# A nanobody against a dinitrogenase iron-molybdenum cofactor biosynthesis protein

The starting design was a 119-residue nanobody, modelled against a dinitrogenase iron-molybdenum cofactor biosynthesis protein from the Asgard group.

Target sequence: MKIAFPTTSANGLDATIYEHFGRARTFVIVDTKSNEVQNVDNTSEHFGGKQAPPFFLKGLGVTTLICKGLGRKAIVYFEQIGIDVYLTQNNSVKDALSAYKEDKLTLATERDSCKEGRHH

Starting nanobody: QVQLQESGGGLVQSGGSLRLSCAASRNISDLATVGWYRQAPGNQRELVASILGVDIINYVDSVKGRFTISRDIAENTVYLQMNSLNPEDTAVYYCKGDYFDGDDIEDYWGKGTQVTVSS

Predicted structure:
Amino acid sequence: MKIAFPTTSANGLDATIYEHFGRARTFVIVDTKSNEVQNVDNTSEHFGGKQAPPFFLKGLGVTTLICKGLGRKAIVYFEQIGIDVYLTQNNSVKDALSAYKEDKLTLATERDSCKEGRHH
Amino acid sequence: QVQLQESGGGLVQSGGSLRLSCAASRNISDLATVGWYRQAPGNQRELVASILGVDIINYVDSVKGRFTISRDIAENTVYLQMNSLNPEDTAVYYCKGDYFDGDDIEDYWGKGTQVTVSS
């Protein structure tokens, strides 16, 4: 499977995760089958591309996004197009990937965000 | 701020056709979802047709086979071709665009265009 991280620079596993998914200039893509790590320029519509950022990632074969924050409608949208979203407090791709593999990250869902007492 | 402007409405006899256009001020390649909705007097606004992402198209059952939603990226416009119109299609038709805005999605509505189908 392919996991995407929005990053501040093209530094593979050492890259810093950027706080704003849709404005990241680069993504790091990790293929868990091959263990390959790619740096990919963000060529979505925001940066002159032809597609909104979620479909840009879908076109790359991404099935999981690990980021620091994402709005509730965007989480639902990713779910609809088959991309699972995990939220991390880790700053580097390496640390976030390790936390994901150790099941320390929580899958983001609209239910976790919308109907529990967390809306107060 | 995104602006959506519908056009192409009017009066048409039963069995006739109309083509609605929705011109957008922001590149429609940015759309997460775009759709046409309609509202007749005294009723709630209802979905008519939508495009999710690039090519996932949905229609409400009452318009299947008669209406076609499409888009033209070069003209930055979304269309609704309406064929075999009947008086029950009489409504104000609205374009809705859901744009990805960085970390979330923002939705925008046009002001609507009137479609009136006479018997």
């Amino acid at each position: 499977m392919k996991i995407a991280f929005p990053t501040t620079s093209a530094n593979g596993l050492d890259a810093t995760i950027y706080e704003h998914f849709g404005r990241a200039r680069t993504f790091v893509i990790v293929d868990t089958k091959s263990n390959e790590v790619q740096n990919v320029d963000n060529t979505s519509e925001h940066f002159g591309g032809k597609q909104a950022p979620p479909f840009f990632l879908k076109g790359l074969g991404v099935t999981t996004l690990i980021c620091k924050g994402l709005g509730r409608k965007a989480i639902v949208y990713f779910e609809q197009i088959g991309i699972d979203v995990y939220l991390t407090q880790n700053n580097s791709v390496k640390d976030a990937l390790s936390a994901y593999k150790e099941d320390k990250l929580t899958l983001a869902t609209e239910r976790d965000s919308c109907k529990e007492g967390r809306h107060h | 701020q995104v602006q959506l402007q519908e056009s192409g409405g009017g009066l048409v006899q039963s069995g006739g056709s109309l083509r609605l256009s929705c011109a957008a001020s922001r590149n429609i390649s940015d759309l997460a979802t775009v759709g046409w909705y309609r509202q007749a007097p005294g009723n709630q606004r209802e979905l008519v047709a939508s495009i999710l992402g690039v090519d996932i198209i949905n229609y409400v059952d009452s318009v299947k086979g008669r209406f076609t939603i499409s888009r033209d990226i070069a003209e930055n416009t979304v269309y609704l071709q309406m064929n075999s119109l009947n008086p029950e299609d009489t409504a104000v038709y609205y374009c809705k665009g859901d744009y990805f805005d960085g970390d979330d999605i923002e939705d925008y509505w046009g002001k609507g265009t009137q479609v009136t189908v006479s018997s």

CDR3 made most of the contacts. Its Phe100 lay against target Phe21 and Pro54, Asp103 hydrogen-bonded to target His20, and Asp104, Ile105 and Asp107 met the target helix bearing Lys73. Ala32 in CDR1 and Leu52 in CDR2 rested on target Tyr77.

All structures and binding effects were computed, not measured. Numbering is sequential along each chain and follows no antibody scheme. Substituted residues are always the binder's, and the residues they touch are the target's. Each mutant came from the best design so far, called the parent sequence.

## CDR3, CDR1 and the target loops

The first mutant changed Gly102 to Asn, Asp103 to Tyr and Asp104 to Ile. The aspartates had hydrogen-bonded to target His20 and the backbone of Lys73 and Ala74, respectively. By the model's reckoning, this was a far weaker binder than the starting design. It could not be placed reliably, perhaps because those polar anchors were gone.

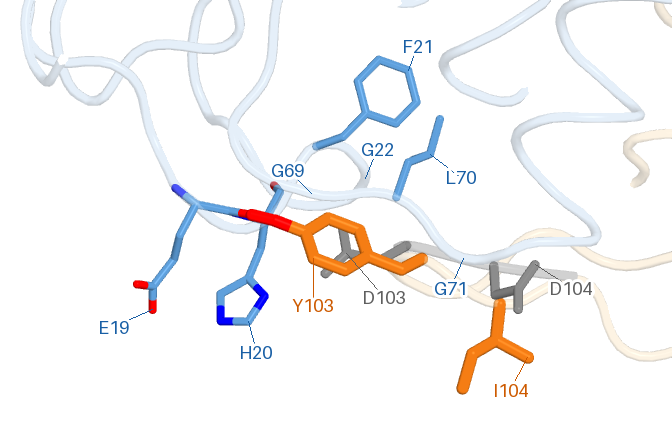
Asp103 to Tyr and Asp104 to Ile near target His20 and Gly71, with old side chains gray, new ones orange and target residues blue. Throughout, dashed lines are the polar contacts of just the one model drawn; the text goes by what most predictions agree on, which may be fewer bonds.

Next came Ser29 to Leu, Gly102 to Glu and Ile105 to Leu. Gly102 had grazed Phe21 and Gly22, while Ile105 lay against Lys73, Ala74 and Tyr77. Upon substitution, the complex was predicted to form more readily, and this became the parent sequence. Glu102 reached His20 and Arg23 and made a backbone hydrogen bond with Gly22, Leu105 kept the same partners, and Leu29 stayed peripheral. An acid plausibly suited Arg23, though no substitution was isolated.

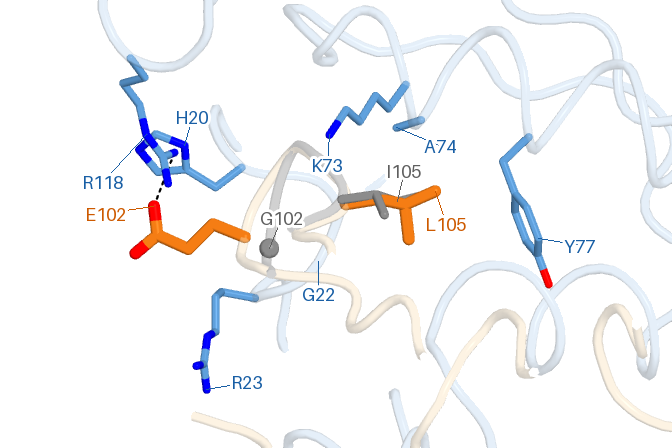
Gly102 to Glu and Ile105 to Leu, with target His20, Arg23, Lys73 and Tyr77.

Arg26 to Lys, Asp30 to His and Leu31 to Ser altered CDR1, where Arg26 formed a salt bridge with target Glu45 and Asp30 sat near that same acid. The mutant was expected to bind less tightly than the parent sequence. His30 met Lys50, but the salt bridge vanished, which may have outweighed any relief of charge repulsion.

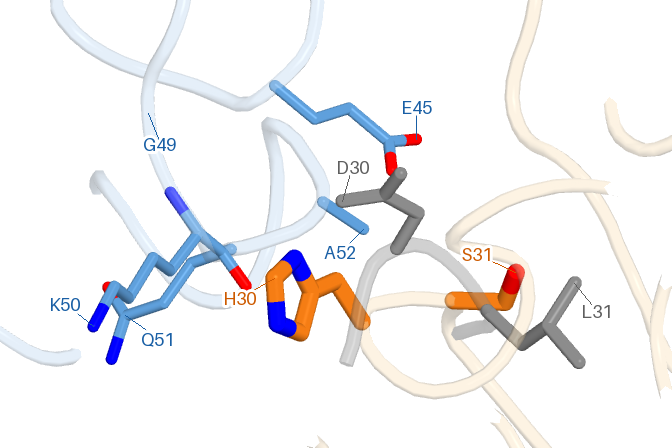
Asp30 to His and Leu31 to Ser, with target Glu45, Lys50 and Ala52.

Leu52 to Val, Phe100 to Leu and Leu105 to Thr were examined together. Both leucines had touched Tyr77, and Phe100 had covered Phe21 and Pro54. Predicted binding was greatly diminished. No dependable pose emerged, suggesting that the smaller side chains left this hydrophobic surface poorly filled.

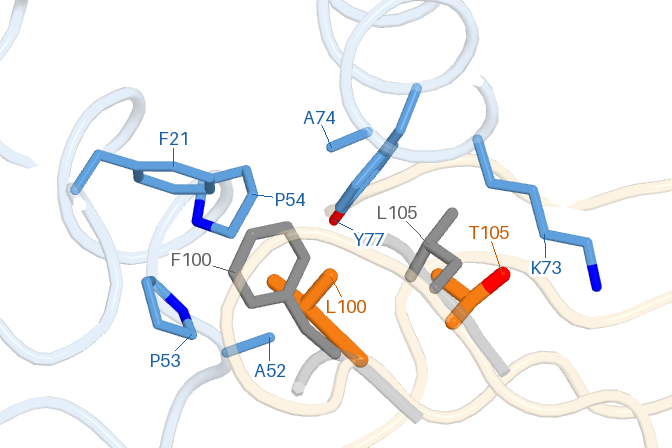
Phe100 to Leu and Leu105 to Thr, with target Phe21, Pro54 and Tyr77.

Another mutant combined Arg26 to Lys, Gly53 to Thr, Glu102 to Trp and Asp104 to Tyr. The two acids had contacted Arg23 and the start of the Lys73 helix. Set against the parent sequence, its modelled binding was far inferior. Its placement was uncertain. Aspartate suits the exposed backbone NH groups where a helix begins, a capping role that tyrosine probably could not fill.

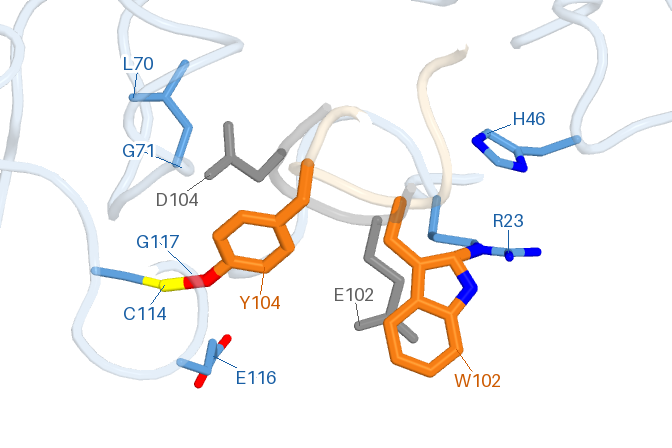
Glu102 to Trp and Asp104 to Tyr, with target Arg23, His46 and Gly71.

## The Phe21 patch and the Lys73 helix

Val54 to Ile, Asn58 to Ile, Phe100 to Met and Glu102 to Gly followed. Val54 had skimmed Phe55, Phe100 lay on Phe21, and Glu102 touched His20 and Arg23. The model judged this a stronger binder, and it became the parent sequence. Ile54 settled against Phe55, Met100 retained Phe21, Pro54 and Ala74, and Gly102 kept the backbone bond to Gly22. Binder Thr33 and Leu52 gained Tyr77 and Ile81, respectively, so broader hydrophobic packing may explain the gain.

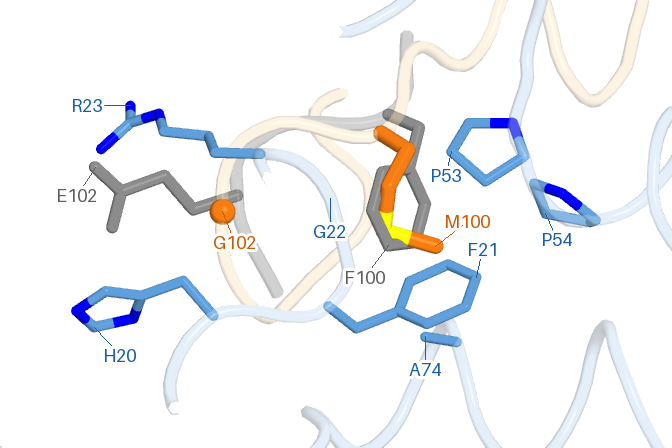
Phe100 to Met and Glu102 to Gly, with target Phe21, Arg23 and Pro54.

The next substitutions were Asn27 to Asp, Met100 to Ile, Asp101 to Glu and Leu105 to Gln. Asp101 had paired with Arg23, while Met100 and Leu105 shared Ala74. With these changes, the modelled complex formed far less readily. The nanobody shifted, Ile100 moved to Tyr77, Gln105 kept only Lys73, and the salt bridge broke. Disturbing both hydrophobic anchors probably unseated the loop.

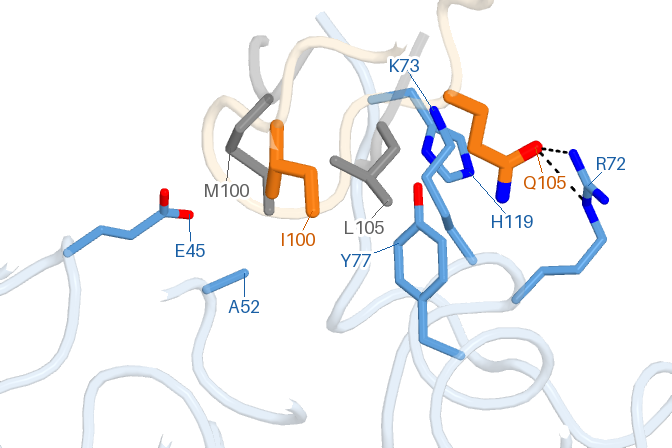
Met100 to Ile and Leu105 to Gln near target Lys73 and Tyr77, with the old binder overlaid on the new pose.

Arg26 to Asn and Asp101 to Glu were combined with Asp104 to Glu and Leu105 to Phe. Asp104 had bonded to the backbone of Arg72, Lys73 and Ala74. This mutant was expected to hold the target less tightly than the parent sequence. In a shifted pose, Phe105 kept leucine's partners but Glu104 made no lasting contact, suggesting that the cap depended on length as well as charge.

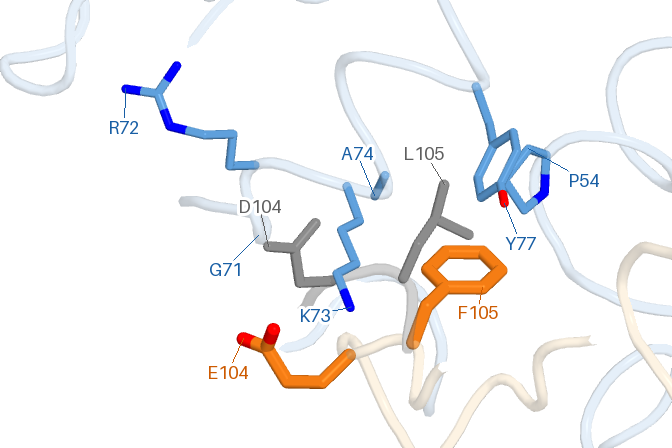
Leu105 to Phe and Asp104 to Glu, with target Arg72, Lys73, Ala74 and Tyr77.

Asp30 to Asn, Leu31 to Phe, Tyr99 to Ser and Asp103 to Asn were examined next. Only Asp103 had been firmly engaged, with His20 and Gly71. Predicted binding was essentially unaffected, and the parent sequence was retained. Asn103 kept the Gly71 bond and traded His20 for the backbone of Glu19 and Phe21, so a similarly sized amide seemed tolerable.

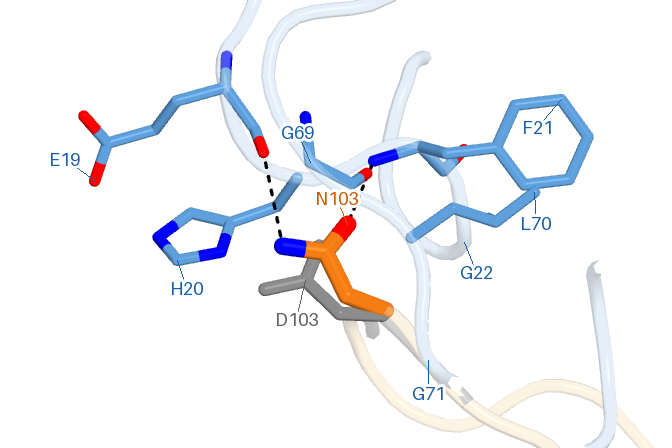
Asp103 to Asn, with target Glu19, His20, Phe21 and Gly71.

Tyr99 to Leu, Asp101 to Gly and Gly102 to Glu moved an acid along CDR3. Asp101 had held the Arg23 salt bridge, and Gly102 had bonded to Gly22. Compared with the parent sequence, computed binding was far superior, and all three substitutions were carried forward. Glu102 took over the bridge, kept the Gly22 bond and hydrogen-bonded to His20, while Leu99 had no steady partner. Flexible Gly101 may have helped the glutamate settle.

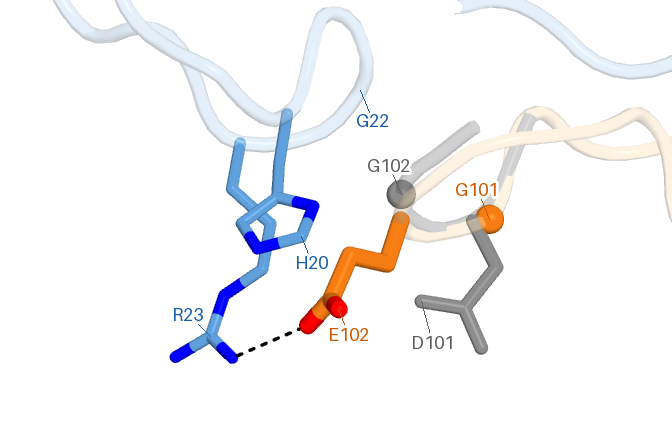
Gly102 to Glu and Asp101 to Gly, with target His20, Gly22 and Arg23.

## The surface around Phe55, Tyr77 and Ile81

Gly53 to Leu, Ile56 to Val and Asp107 to Thr replaced residues that had, respectively, brushed Phe55, rested on Ile81 and paired with Lys73. The model rated the mutant a weaker binder than the parent sequence. Leu53 gained packing, but Val56 lost Ile81 and Thr107 offered only a hydrogen bond. Binder Ile54 and Met100 also lost contacts, so the added bulk apparently did not compensate.

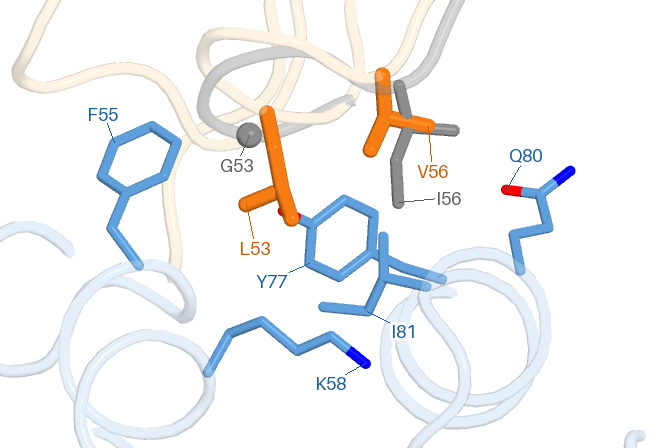
Gly53 to Leu and Ile56 to Val, with target Phe55, Lys58 and Ile81.

Thr33 to Tyr, Leu52 to Thr, Met100 to Gln and Leu105 to Ser changed residues lying on Tyr77 or, for Met100, Phe21. After these substitutions, the complex was predicted to form far less readily. No reliable arrangement was found, probably because polar side chains suited the hydrophobic surface poorly.

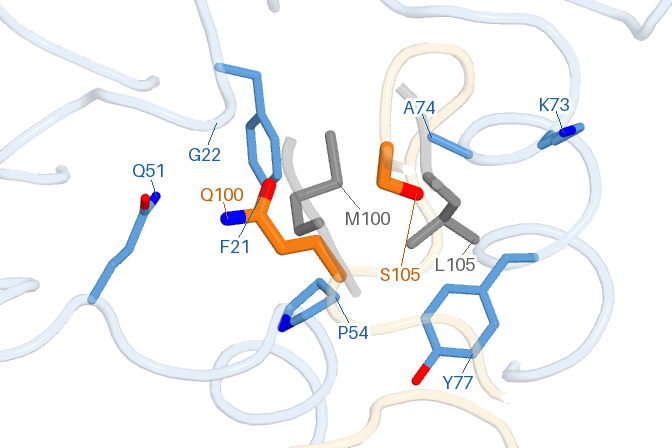
Met100 to Gln and Leu105 to Ser near target Phe21 and Tyr77, with the mutant overlaid on the earlier pose.

Met100 to Leu, Asp104 to Lys and Leu105 to Val altered three residues that met at Ala74. The mutant was expected to bind much less tightly than the parent sequence. The pose moved, Leu100 went to Glu45, Lys104 disengaged and Val105 kept only Lys73. A positive charge was probably ill suited to the helix start beside Arg72 and Lys73.

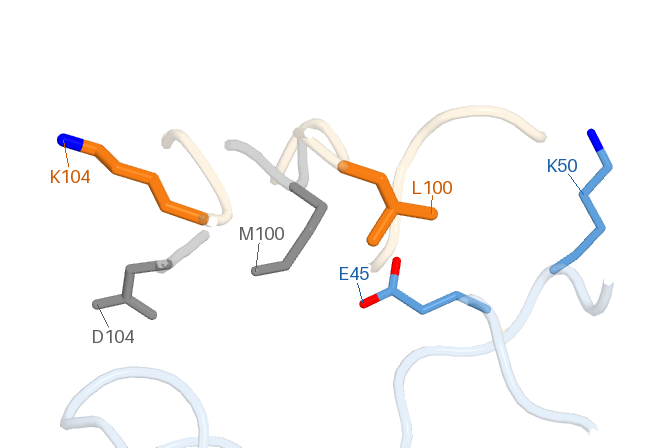
Met100 to Leu and Asp104 to Lys, with target Glu45 and Lys50 and the old binder overlaid on the new pose.

In CDR2, Leu52 to Phe, Ile54 to Arg and Ile58 to Arg were examined. Leu52 had spanned Tyr77, Gln80 and Ile81, and Ile54 had touched Phe55. Modelled binding was diminished. Arg54 still reached Phe55, but Phe52 lost Tyr77 and binder Glu102 lost its salt bridge, either of which could have contributed.

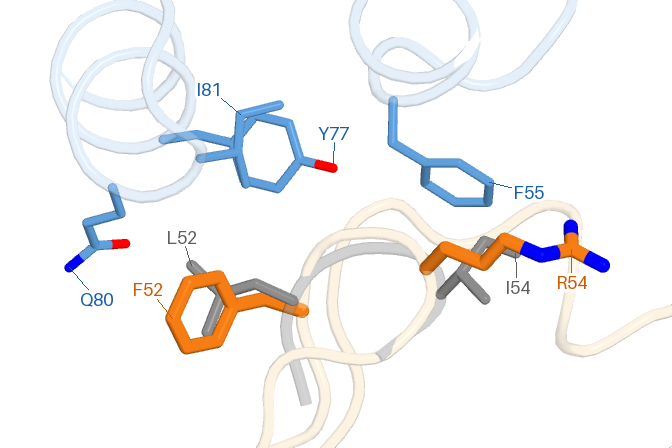
Leu52 to Phe and Ile54 to Arg, with target Phe55, Tyr77, Gln80 and Ile81.

Leu31 to Val, Ile56 to Met and Leu105 to Ile came next. Leu31 had grazed Phe55, Ile56 lay on Ile81, and Leu105 met Lys73, Ala74 and Tyr77. Against the parent sequence, predicted binding proved far inferior. Met56 and Ile105 kept the same partners and Val31 remained marginal, so the contacts did not explain the drop.

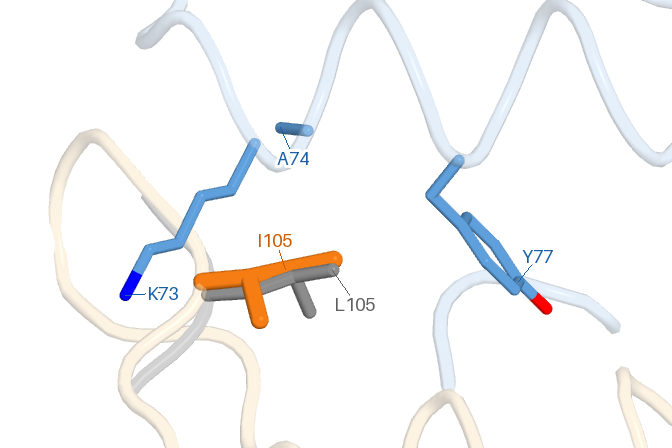
Leu105 to Ile, with target Lys73, Ala74 and Tyr77.

## CDR1 and the acidic stretch of CDR3

One mutant carried Leu29 to Phe, Gly101 to His, Glu102 to Phe and Asp103 to Gln. Both acids had hydrogen-bonded to His20. By the model's estimate, it bound far more weakly than the parent sequence. The pose shifted, Phe102 lay against Arg23 without pairing its charge, and Gln103 scarcely reached His20. Loss of this polar network was a likely cause.

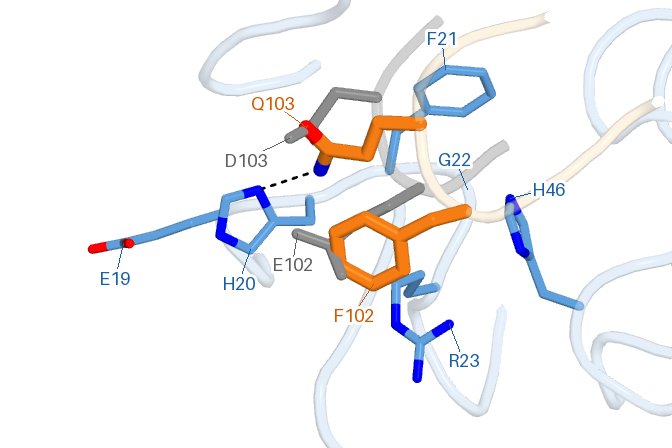
Glu102 to Phe and Asp103 to Gln, with target His20, Arg23 and His46.

Ala32 to Leu, Ile56 to Thr and Asp107 to Glu changed partners of Tyr77, Ile81 and Lys73, respectively. With them, the computed complex formed much less readily. Leu32 and Glu107 preserved their contacts, whereas Thr56 lost Ile81. That loss may have mattered, but hardly explained so large a decline.

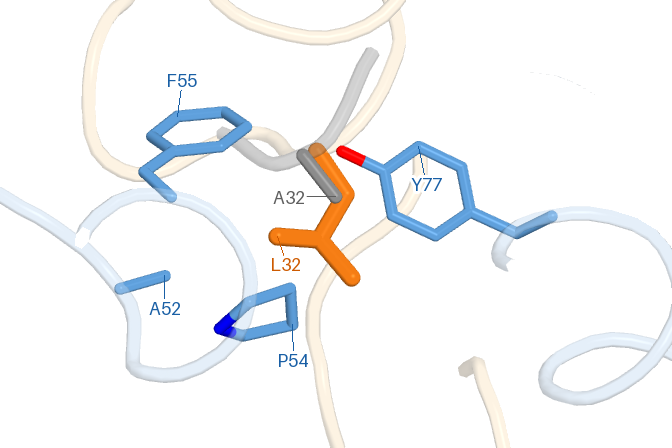
Ala32 to Leu, with target Pro54, Phe55 and Tyr77.

Arg26 to Gln, Leu29 to Phe and Leu105 to Lys replaced two peripheral residues and the leucine on the Lys73 helix. The mutant was predicted to bind far less tightly than the parent sequence. Lys105 found no stable partner, the nanobody moved, and its Ala32 left Tyr77. Lysine probably fitted poorly on a hydrophobic patch beside another positive charge.

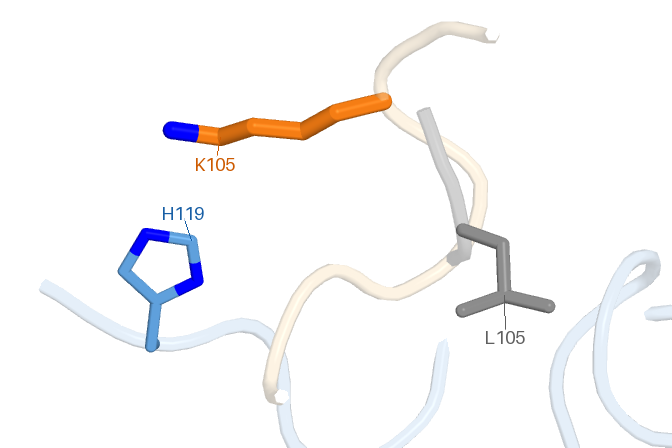
Leu105 to Lys, with target His119 and the old binder overlaid on the new pose.

Leu52 to Tyr, Ile58 to Leu, Asp104 to Tyr and Asp107 to Ser were examined together. Asp104 had capped the helix and Asp107 had paired with Lys73. Predicted binding was sharply diminished. Tyr104 and Ser107 made only glancing contact and Tyr52 lost Ile81, again suggesting that the helix needed its acidic partners.

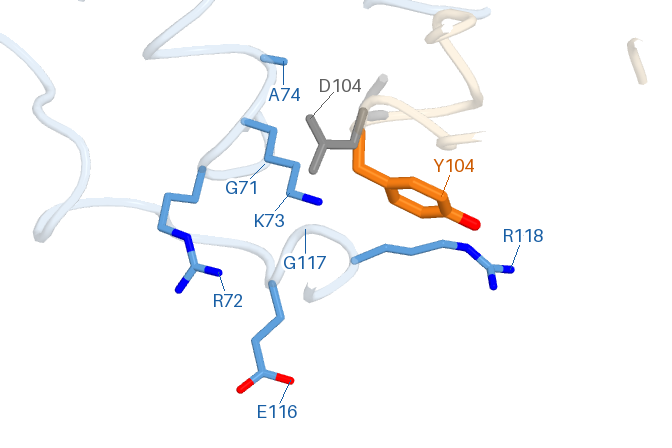
Asp104 to Tyr, with target Gly71, Arg72, Lys73 and Ala74.

## The whole interface

The best design was the mutant that introduced Leu99, Gly101 and Glu102, having inherited Leu29, Ile54, Ile58, Met100 and Leu105. Its interface was confidently modelled, and its predicted binding was far better than that of the starting design.

Final nanobody: QVQLQESGGGLVQSGGSLRLSCAASRNILDLATVGWYRQAPGNQRELVASILGIDIIIYVDSVKGRFTISRDIAENTVYLQMNSLNPEDTAVYYCKGDLMGEDDLEDYWGKGTQVTVSS

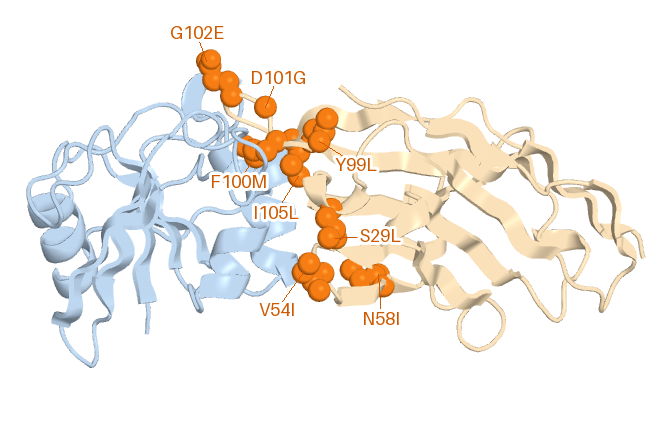
The final complex, with the target pale blue, the binder pale orange and side chains that differ from the start as orange spheres.

Because substitutions came in groups, preferences at single positions remain inferences. The predictions favored an acidic CDR3: Glu102 facing target His20 and Arg23, with Gly101 beside it, Asp104 capping the target helix, and Asp107 pairing with target Lys73. Binder position 103 accepted a short polar side chain, either Asp or Asn.

They also favored hydrophobic packing, with binder Met100 on target Phe21 and Pro54, Leu105 and Leu52 on target Tyr77, Ile54 on target Phe55, and Ile56 on target Ile81. Small binder residues, Ala32 and Thr33, completed the packing around Tyr77. The predictions disfavored mutants that replaced Asp104, put an aromatic ring at 102, shortened Ile56, exchanged Leu52, or placed a polar or charged side chain at 105.